# Side-chain replacements in a minibinder against Streptomyces RacP

The target is the RacP protein from Streptomyces.

Target sequence: MKPTVSADRIRVALSEARPAVLSFKQLVAATELSPSQTRRGLGILRDIAAQDHLPPLIWTLADGYRFSGDPVELEAYEQAIFKRKLNEFARLITDTIGPHAELDPEDEWVQLVLAQLNGIRAALDMLVRFRRGGTARVGR

Starting minibinder: SKYGINLSESTKEDVLKAAKSVLNKWKKNGEVIELDEFLMEDIFDALKKVISSDDAVKIVKNAFDEAASGSSDEIIEAIEDVM

Here is the predicted structure of the unmutated complex.
Amino acid sequence: MKPTVSADRIRVALSEARPAVLSFKQLVAATELSPSQTRRGLGILRDIAAQDHLPPLIWTLADGYRFSGDPVELEAYEQAIFKRKLNEFARLITDTIGPHAELDPEDEWVQLVLAQLNGIRAALDMLVRFRRGGTARVGR
Amino acid sequence: SKYGINLSESTKEDVLKAAKSVLNKWKKNGEVIELDEFLMEDIFDALKKVISSDDAVKIVKNAFDEAASGSSDEIIEAIEDVM
Repeated sequence: MKPTVSADRIRVALSEARPAVLSFKQLVAATELSPSQTRRGLGILRDIAAQDHLPPLIWTLADGYRFSGDPVELEAYEQAIFKRKLNEFARLITDTIGPHAELDPEDEWVQLVLAQLNGIRAALDMLVRFRRGGTARVGR
Repeated sequence: SKYGINLSESTKEDVLKAAKSVLNKWKKNGEVIELDEFLMEDIFDALKKVISSDDAVKIVKNAFDEAASGSSDEIIEAIEDVM
């Protein structure tokens, strides 16, 4: 099955379920896709939504998938992604780049990578820690 | 725990067993283990059979935030640390 067909089945299932949201397993059941087809279809659907200027497709563990135009939901979703990426880069340094630097401290590649990754981690940390004042943001 | 989770030691063992079962299933099926929503949901669904949904959300969410990689051992260690 083409991933674009899988993406369309997912789009239809989400649309027909509104205002309810669907978990990943509920999407698999509703679309009659395999888990692999559903994962690939979700990726394509996010791209299609962006190309068509639709609200982004978001996911939360407690609720599942929905298209969201709510700035508060979008910020929280994006911060969660940045947190996971921050941790991913931290592990890369600890497990691979750091040991590589101990083996060859003068290596130009290692020095470049550490400098760049440390900068990226600092930027992601700022994004993850970002908080507007003491009040919840009201959606625009 | 620091996340407000109060589980008996036998329940913690059942939680770890459930999470390990999901990770082993993914490995057996040739699935790539990544810190993404697909694995989070599968572990969450397994944990809901052992503990409350609120406790399961706290455990999975915080464990995936604390784990730096998608290795099975690190995900299990992170779950244990959250509890």

Nothing was tested in the laboratory: all structures and effects on binding are a model's predictions.

## The binder's helices and an adjoining loop

Round 1 combines W26L in binder helix 1 with D65E in helix 3, and the pair is predicted to be strongly deleterious. In the starting design, W26 only grazes target R39, while binder D65 lies against target K83 and hydrogen-bonds through its backbone to target N87. The variant cannot be placed reliably on the target, and the effects of the two replacements cannot be separated.

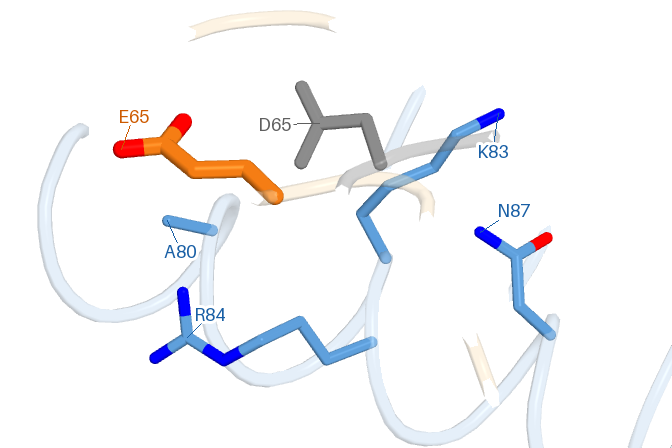
D65E is overlaid on the earlier design's pose, with the old side chain in gray, the new one in orange, and target A80, K83, R84 and N87 in blue. Dashes in these pictures mark polar contacts in a single prediction; the description keeps to bonds found in a majority of the models.

Round 2 pairs E41P in helix 2 with S69A in a loop, and scores below the starting design. Binder E41 rests on target S23 and F24 and hydrogen-bonds to the backbone of F24 and K25, whereas S69 only brushes target R91. No dependable binding mode emerges. Proline cannot supply those hydrogen bonds and tends to distort helices, which makes it a plausible cause, but neither replacement is tested alone.

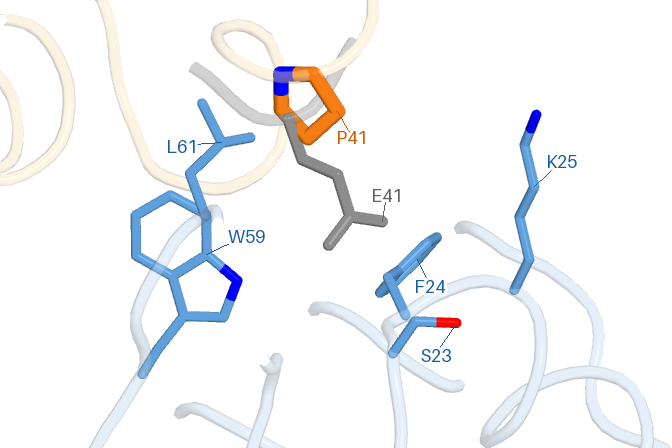
Binder E41P is shown with target S23, F24, K25, W59 and L61.

## The surface around target W59, L61 and R140

In round 3, K61N in helix 3 is predicted to be beneficial. The lysine hardly reaches target L61, while the asparagine sits against both L61 and R140, which lie in target loops. Binder D65 gains a salt bridge to R140 and binder V57 meets target A62, although binder M40 leaves L61. Removing a positive charge may make it easier for the arginine to approach. This variant becomes the parent, the design on which further replacements are made.

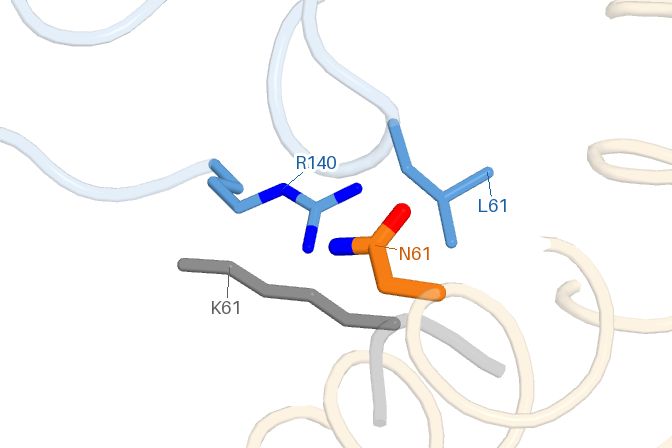
Binder K61N is shown with target L61 and R140.

Round 4 makes N61W at the same position, and predicted affinity is lower than the parent's. The tryptophan contacts target W59, A80 and G139 instead of L61 and R140, and the salt bridge between binder D65 and R140 disappears. The large ring finds new surface, but apparently not enough to repay the loss.

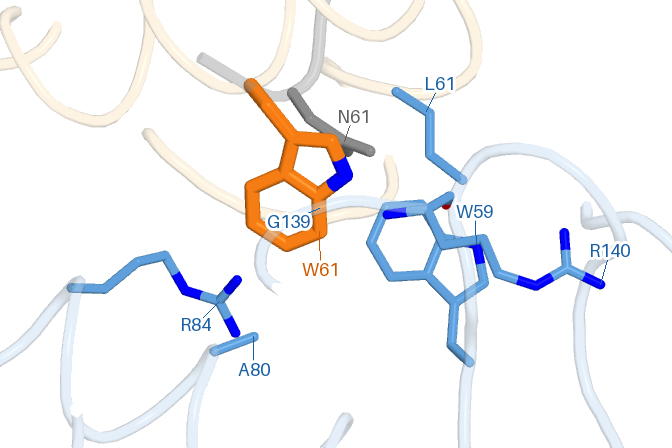
Binder N61W is shown with target W59, L61, A80, R84, G139 and R140.

E41D, in round 5, is predicted to be neutral. The parent's glutamate contacts target S23 and F24 and hydrogen-bonds to W59 and the backbone of F24 and K25. The shorter aspartate only skims target F24 and L61, while binder M40 gains contact with target R84. The contacts do not readily explain why losing those bonds costs so little. The parent keeps E41.

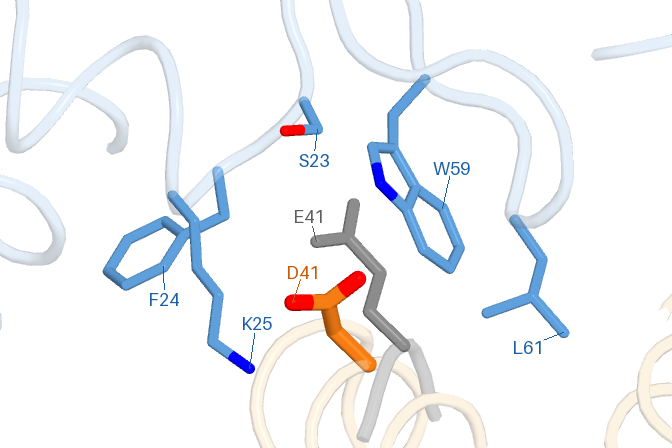
Binder E41D is shown with target S23, F24, K25, W59 and L61.

Round 6 introduces F64I in helix 3, giving what is expected to be a weaker binder. The phenylalanine lightly touches target R84, and the isoleucine has no lasting contact. Binder E41 also loses its hydrogen bond to target W59, and binder N61 and D65 both release target R140. A shorter, branched side chain may be less able to support this arrangement.

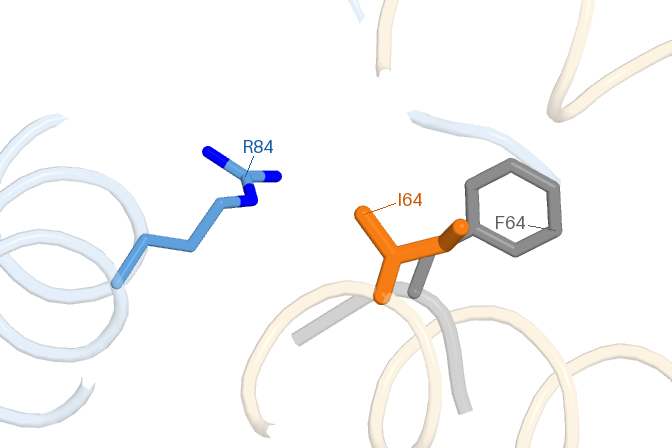
Binder F64I is shown with target R84.

In round 7, E37L in helix 2 scores far below the parent. The glutamate lies across W59 and Y65, both in target strands, and hydrogen-bonds to the tyrosine. With leucine, the model finds no convincing complex. Leucine could cover aromatic rings but has no hydrogen-bond acceptor or charge in its side chain, so the carboxylate probably matters here, near target R46.

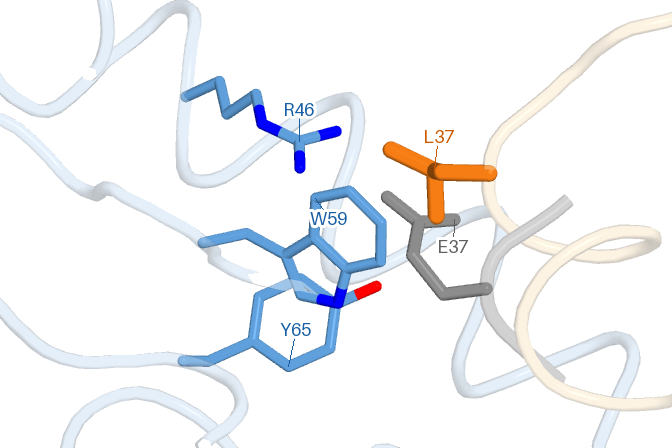
Binder E37L is shown with target R46, W59 and Y65.

Round 8 makes N61D, which is predicted to be deleterious. The aspartate keeps only a faint contact with target L61 and none with R140, and binder D65 loses its salt bridge to that arginine. An acid might seem a natural partner for R140, but the result suggests that asparagine's neutral amide matters as well as its size.

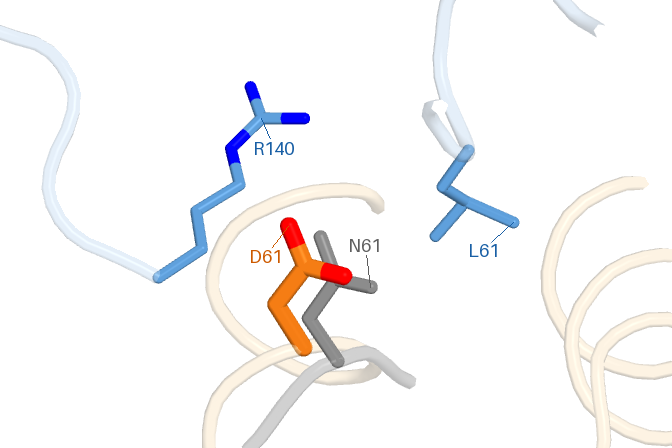
Binder N61D is shown with target L61 and R140.

F44E in helix 2, tested in round 9, is inferior by the score. The phenylalanine covers target L61 and A62, whereas the glutamate retains only L61. Binder V57 also leaves A62, and binder N61 and D65 lose target R140. A charged group probably suits this nonpolar patch poorly, with effects that spread to helix 3.

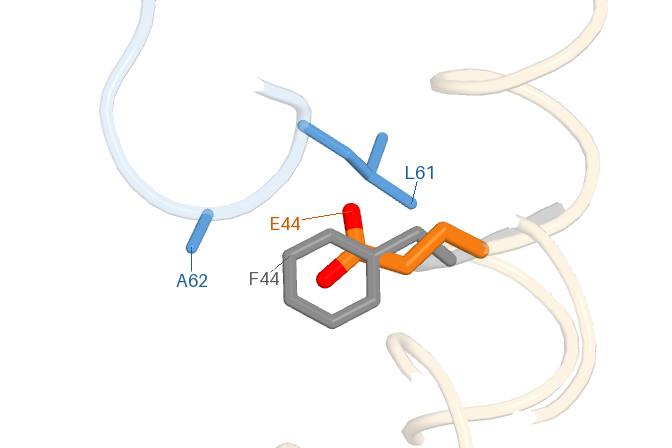
Binder F44E is shown with target L61 and A62.

Round 10 makes N61Q, and predicted affinity falls below the parent's. Glutamine keeps the amide and the contact with target L61, but neither it nor binder D65 engages R140. That salt bridge is likewise absent with lysine, tryptophan and aspartate at binder position 61, suggesting that it depends on a side chain that is both short and neutral.

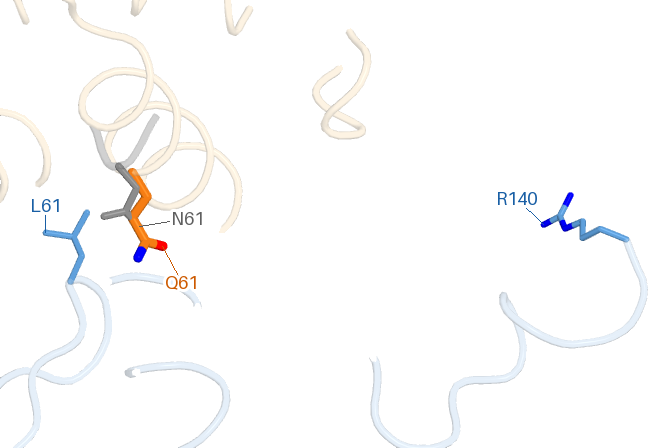
Binder N61Q is shown with target L61 and R140.

## The aromatic residues of helix 2

In round 11, F38W is expected to give a stronger binder. The parent's phenylalanine contacts only target F24, while the tryptophan extends over F24, K25 and P35, all in target helices. The broader ring probably buries more nonpolar surface. This appears to outweigh losing both the hydrogen bond from binder E37 to target Y65 and the contact between binder V57 and target A62. The variant becomes the parent.

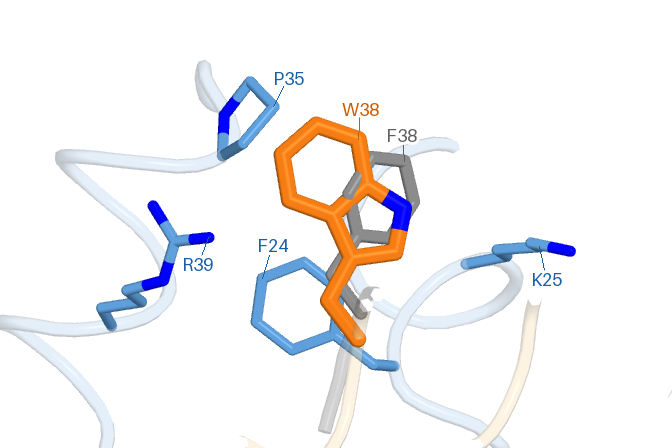
Binder F38W is shown with target F24, K25, P35 and R39.

Round 12 introduces F44K, and predicted affinity is much lower. The ring that covered target L61 and A62 is gone, and the binder's placement becomes uncertain. Since both a negative and a positive side chain fare worse than phenylalanine, the position most likely needs a hydrophobic group.

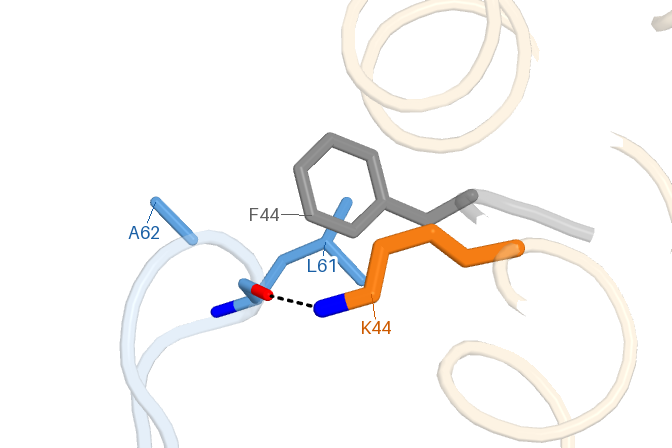
Binder F44K is shown with target L61 and A62.

## Helix 3 and the loop before helix 2

Round 13 combines V57I and F64H, both in helix 3, and is superior by the score. V57 only grazes target L61 and A62, whereas the larger isoleucine settles against A62. Histidine rests on target R84, which F64 merely brushed. Binder A68 also reaches R84 and binder E66 gains a backbone hydrogen bond to target R91, while binder F44 leaves A62. A fuller nonpolar fit and a more polar neighbor for the arginine may each help, but neither replacement is isolated. Both enter the parent.

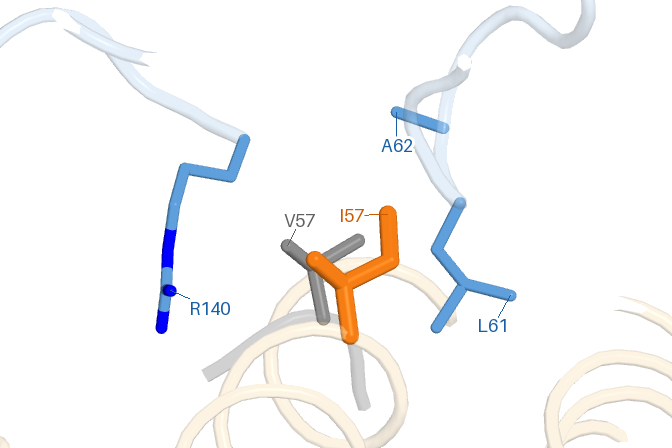
Binder V57I is shown with target L61, A62 and R140.

In round 14, E34T in the loop before helix 2 is predicted to be strongly deleterious. Neither side chain holds a persistent contact with the target. Even so, binder N61 loses a hydrogen bond to the backbone of target R140, binder D65 loses its salt bridge to R140, and binder A68 leaves target R84. The effect seems indirect, perhaps through loop shape or overall charge, and the contacts do not reveal its origin.

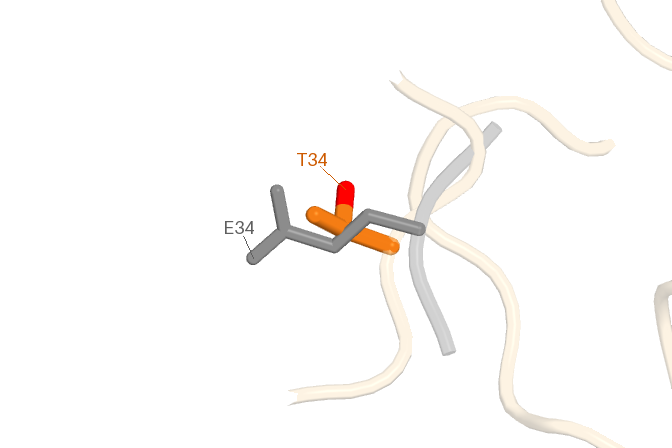
Binder E34T is shown with no target residue close enough to draw.

D55L in helix 3, the replacement in round 15, scores below the parent. Neither aspartate nor leucine engages the target consistently, and the one loss is the contact between binder W38 and target R39. Local contacts offer no explanation, though removing an acid may reduce attraction to this basic site.

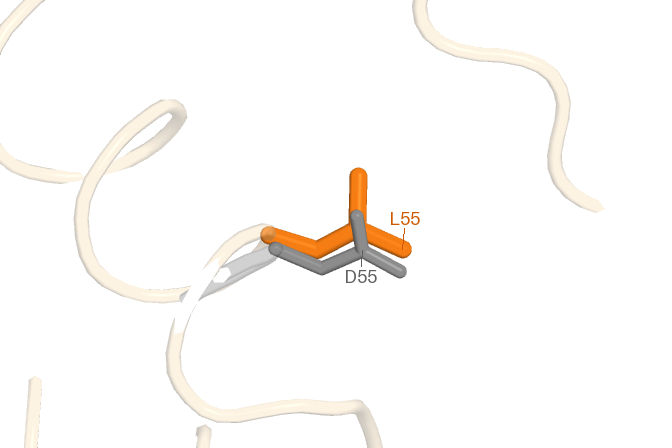
Binder D55L is shown with no target residue close enough to draw.

Round 16 makes V60F in helix 3, and the variant is expected to be a far weaker binder. Valine fits against target L61, but with phenylalanine no reliable bound arrangement is found. Both are hydrophobic, so the likely difficulty is a lack of room for the ring.

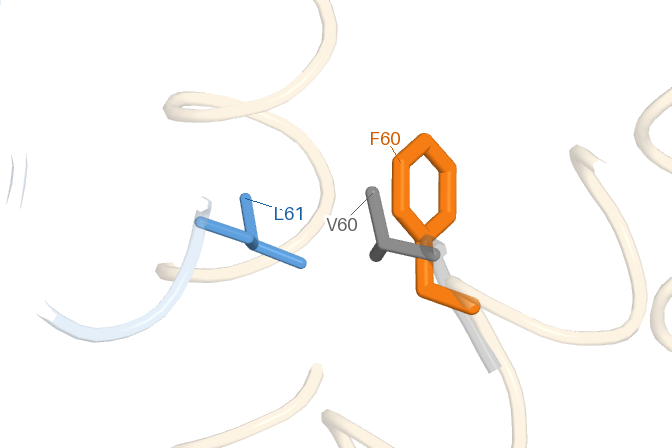
Binder V60F is shown with target L61.

In round 17, H64Q is predicted to be neutral. Glutamine keeps the histidine's contact with target R84 and adds a hydrogen bond to it, without a clear gain. Either polar side chain appears to suit the arginine, and the parent retains H64.

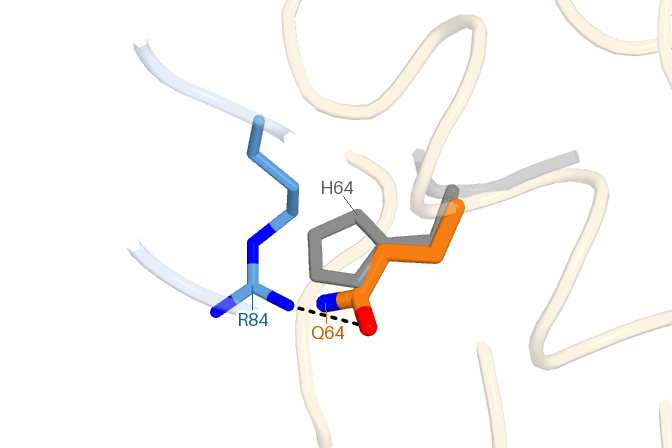
Binder H64Q is shown with target R84.

## The complete interface

The best design comes from round 13 and carries F38W, V57I, K61N and F64H. Its predicted affinity is much higher than that of the starting design, and its interface is modelled with confidence.

Final sequence: SKYGINLSESTKEDVLKAAKSVLNKWKKNGEVIELDEWLMEDIFDALKKVISSDDAIKIVNNAHDEAASGSSDEIIEAIEDVM

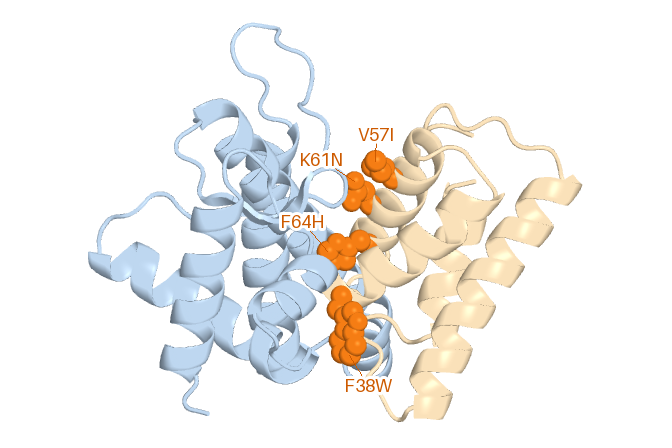
The final complex is shown with the target in pale blue, the binder in pale orange, and side chains that differ from the start as orange spheres.

The predictions favor a binder that covers RacP's nonpolar patches and meets the surrounding basic residues with acids. On helix 2, they favor tryptophan at 38 against target F24, P35 and R39, and phenylalanine at 44 against target L61. Binder E37 lies on target W59 and Y65 and pairs with R46. Binder E41 hydrogen-bonds to the target, although aspartate serves about equally. Binder D36 pairs with target R39, and binder D42 and D45 with target K25, but these acids are not varied.

On helix 3, the predictions favor a compact valine at 60 against target L61 and asparagine at 61 beside target R140, with binder D65 forming salt bridges to target K83, R84 and R140. Isoleucine at 57, on target A62, is favored in combination with histidine or glutamine at 64, on target R84.

The predictions disfavor charge at binder position 44, leucine at 37, a bulky ring at 60, isoleucine at 64, and longer or charged side chains at 61. They also favor keeping binder E34 and D55, even though neither holds a steady contact with the target.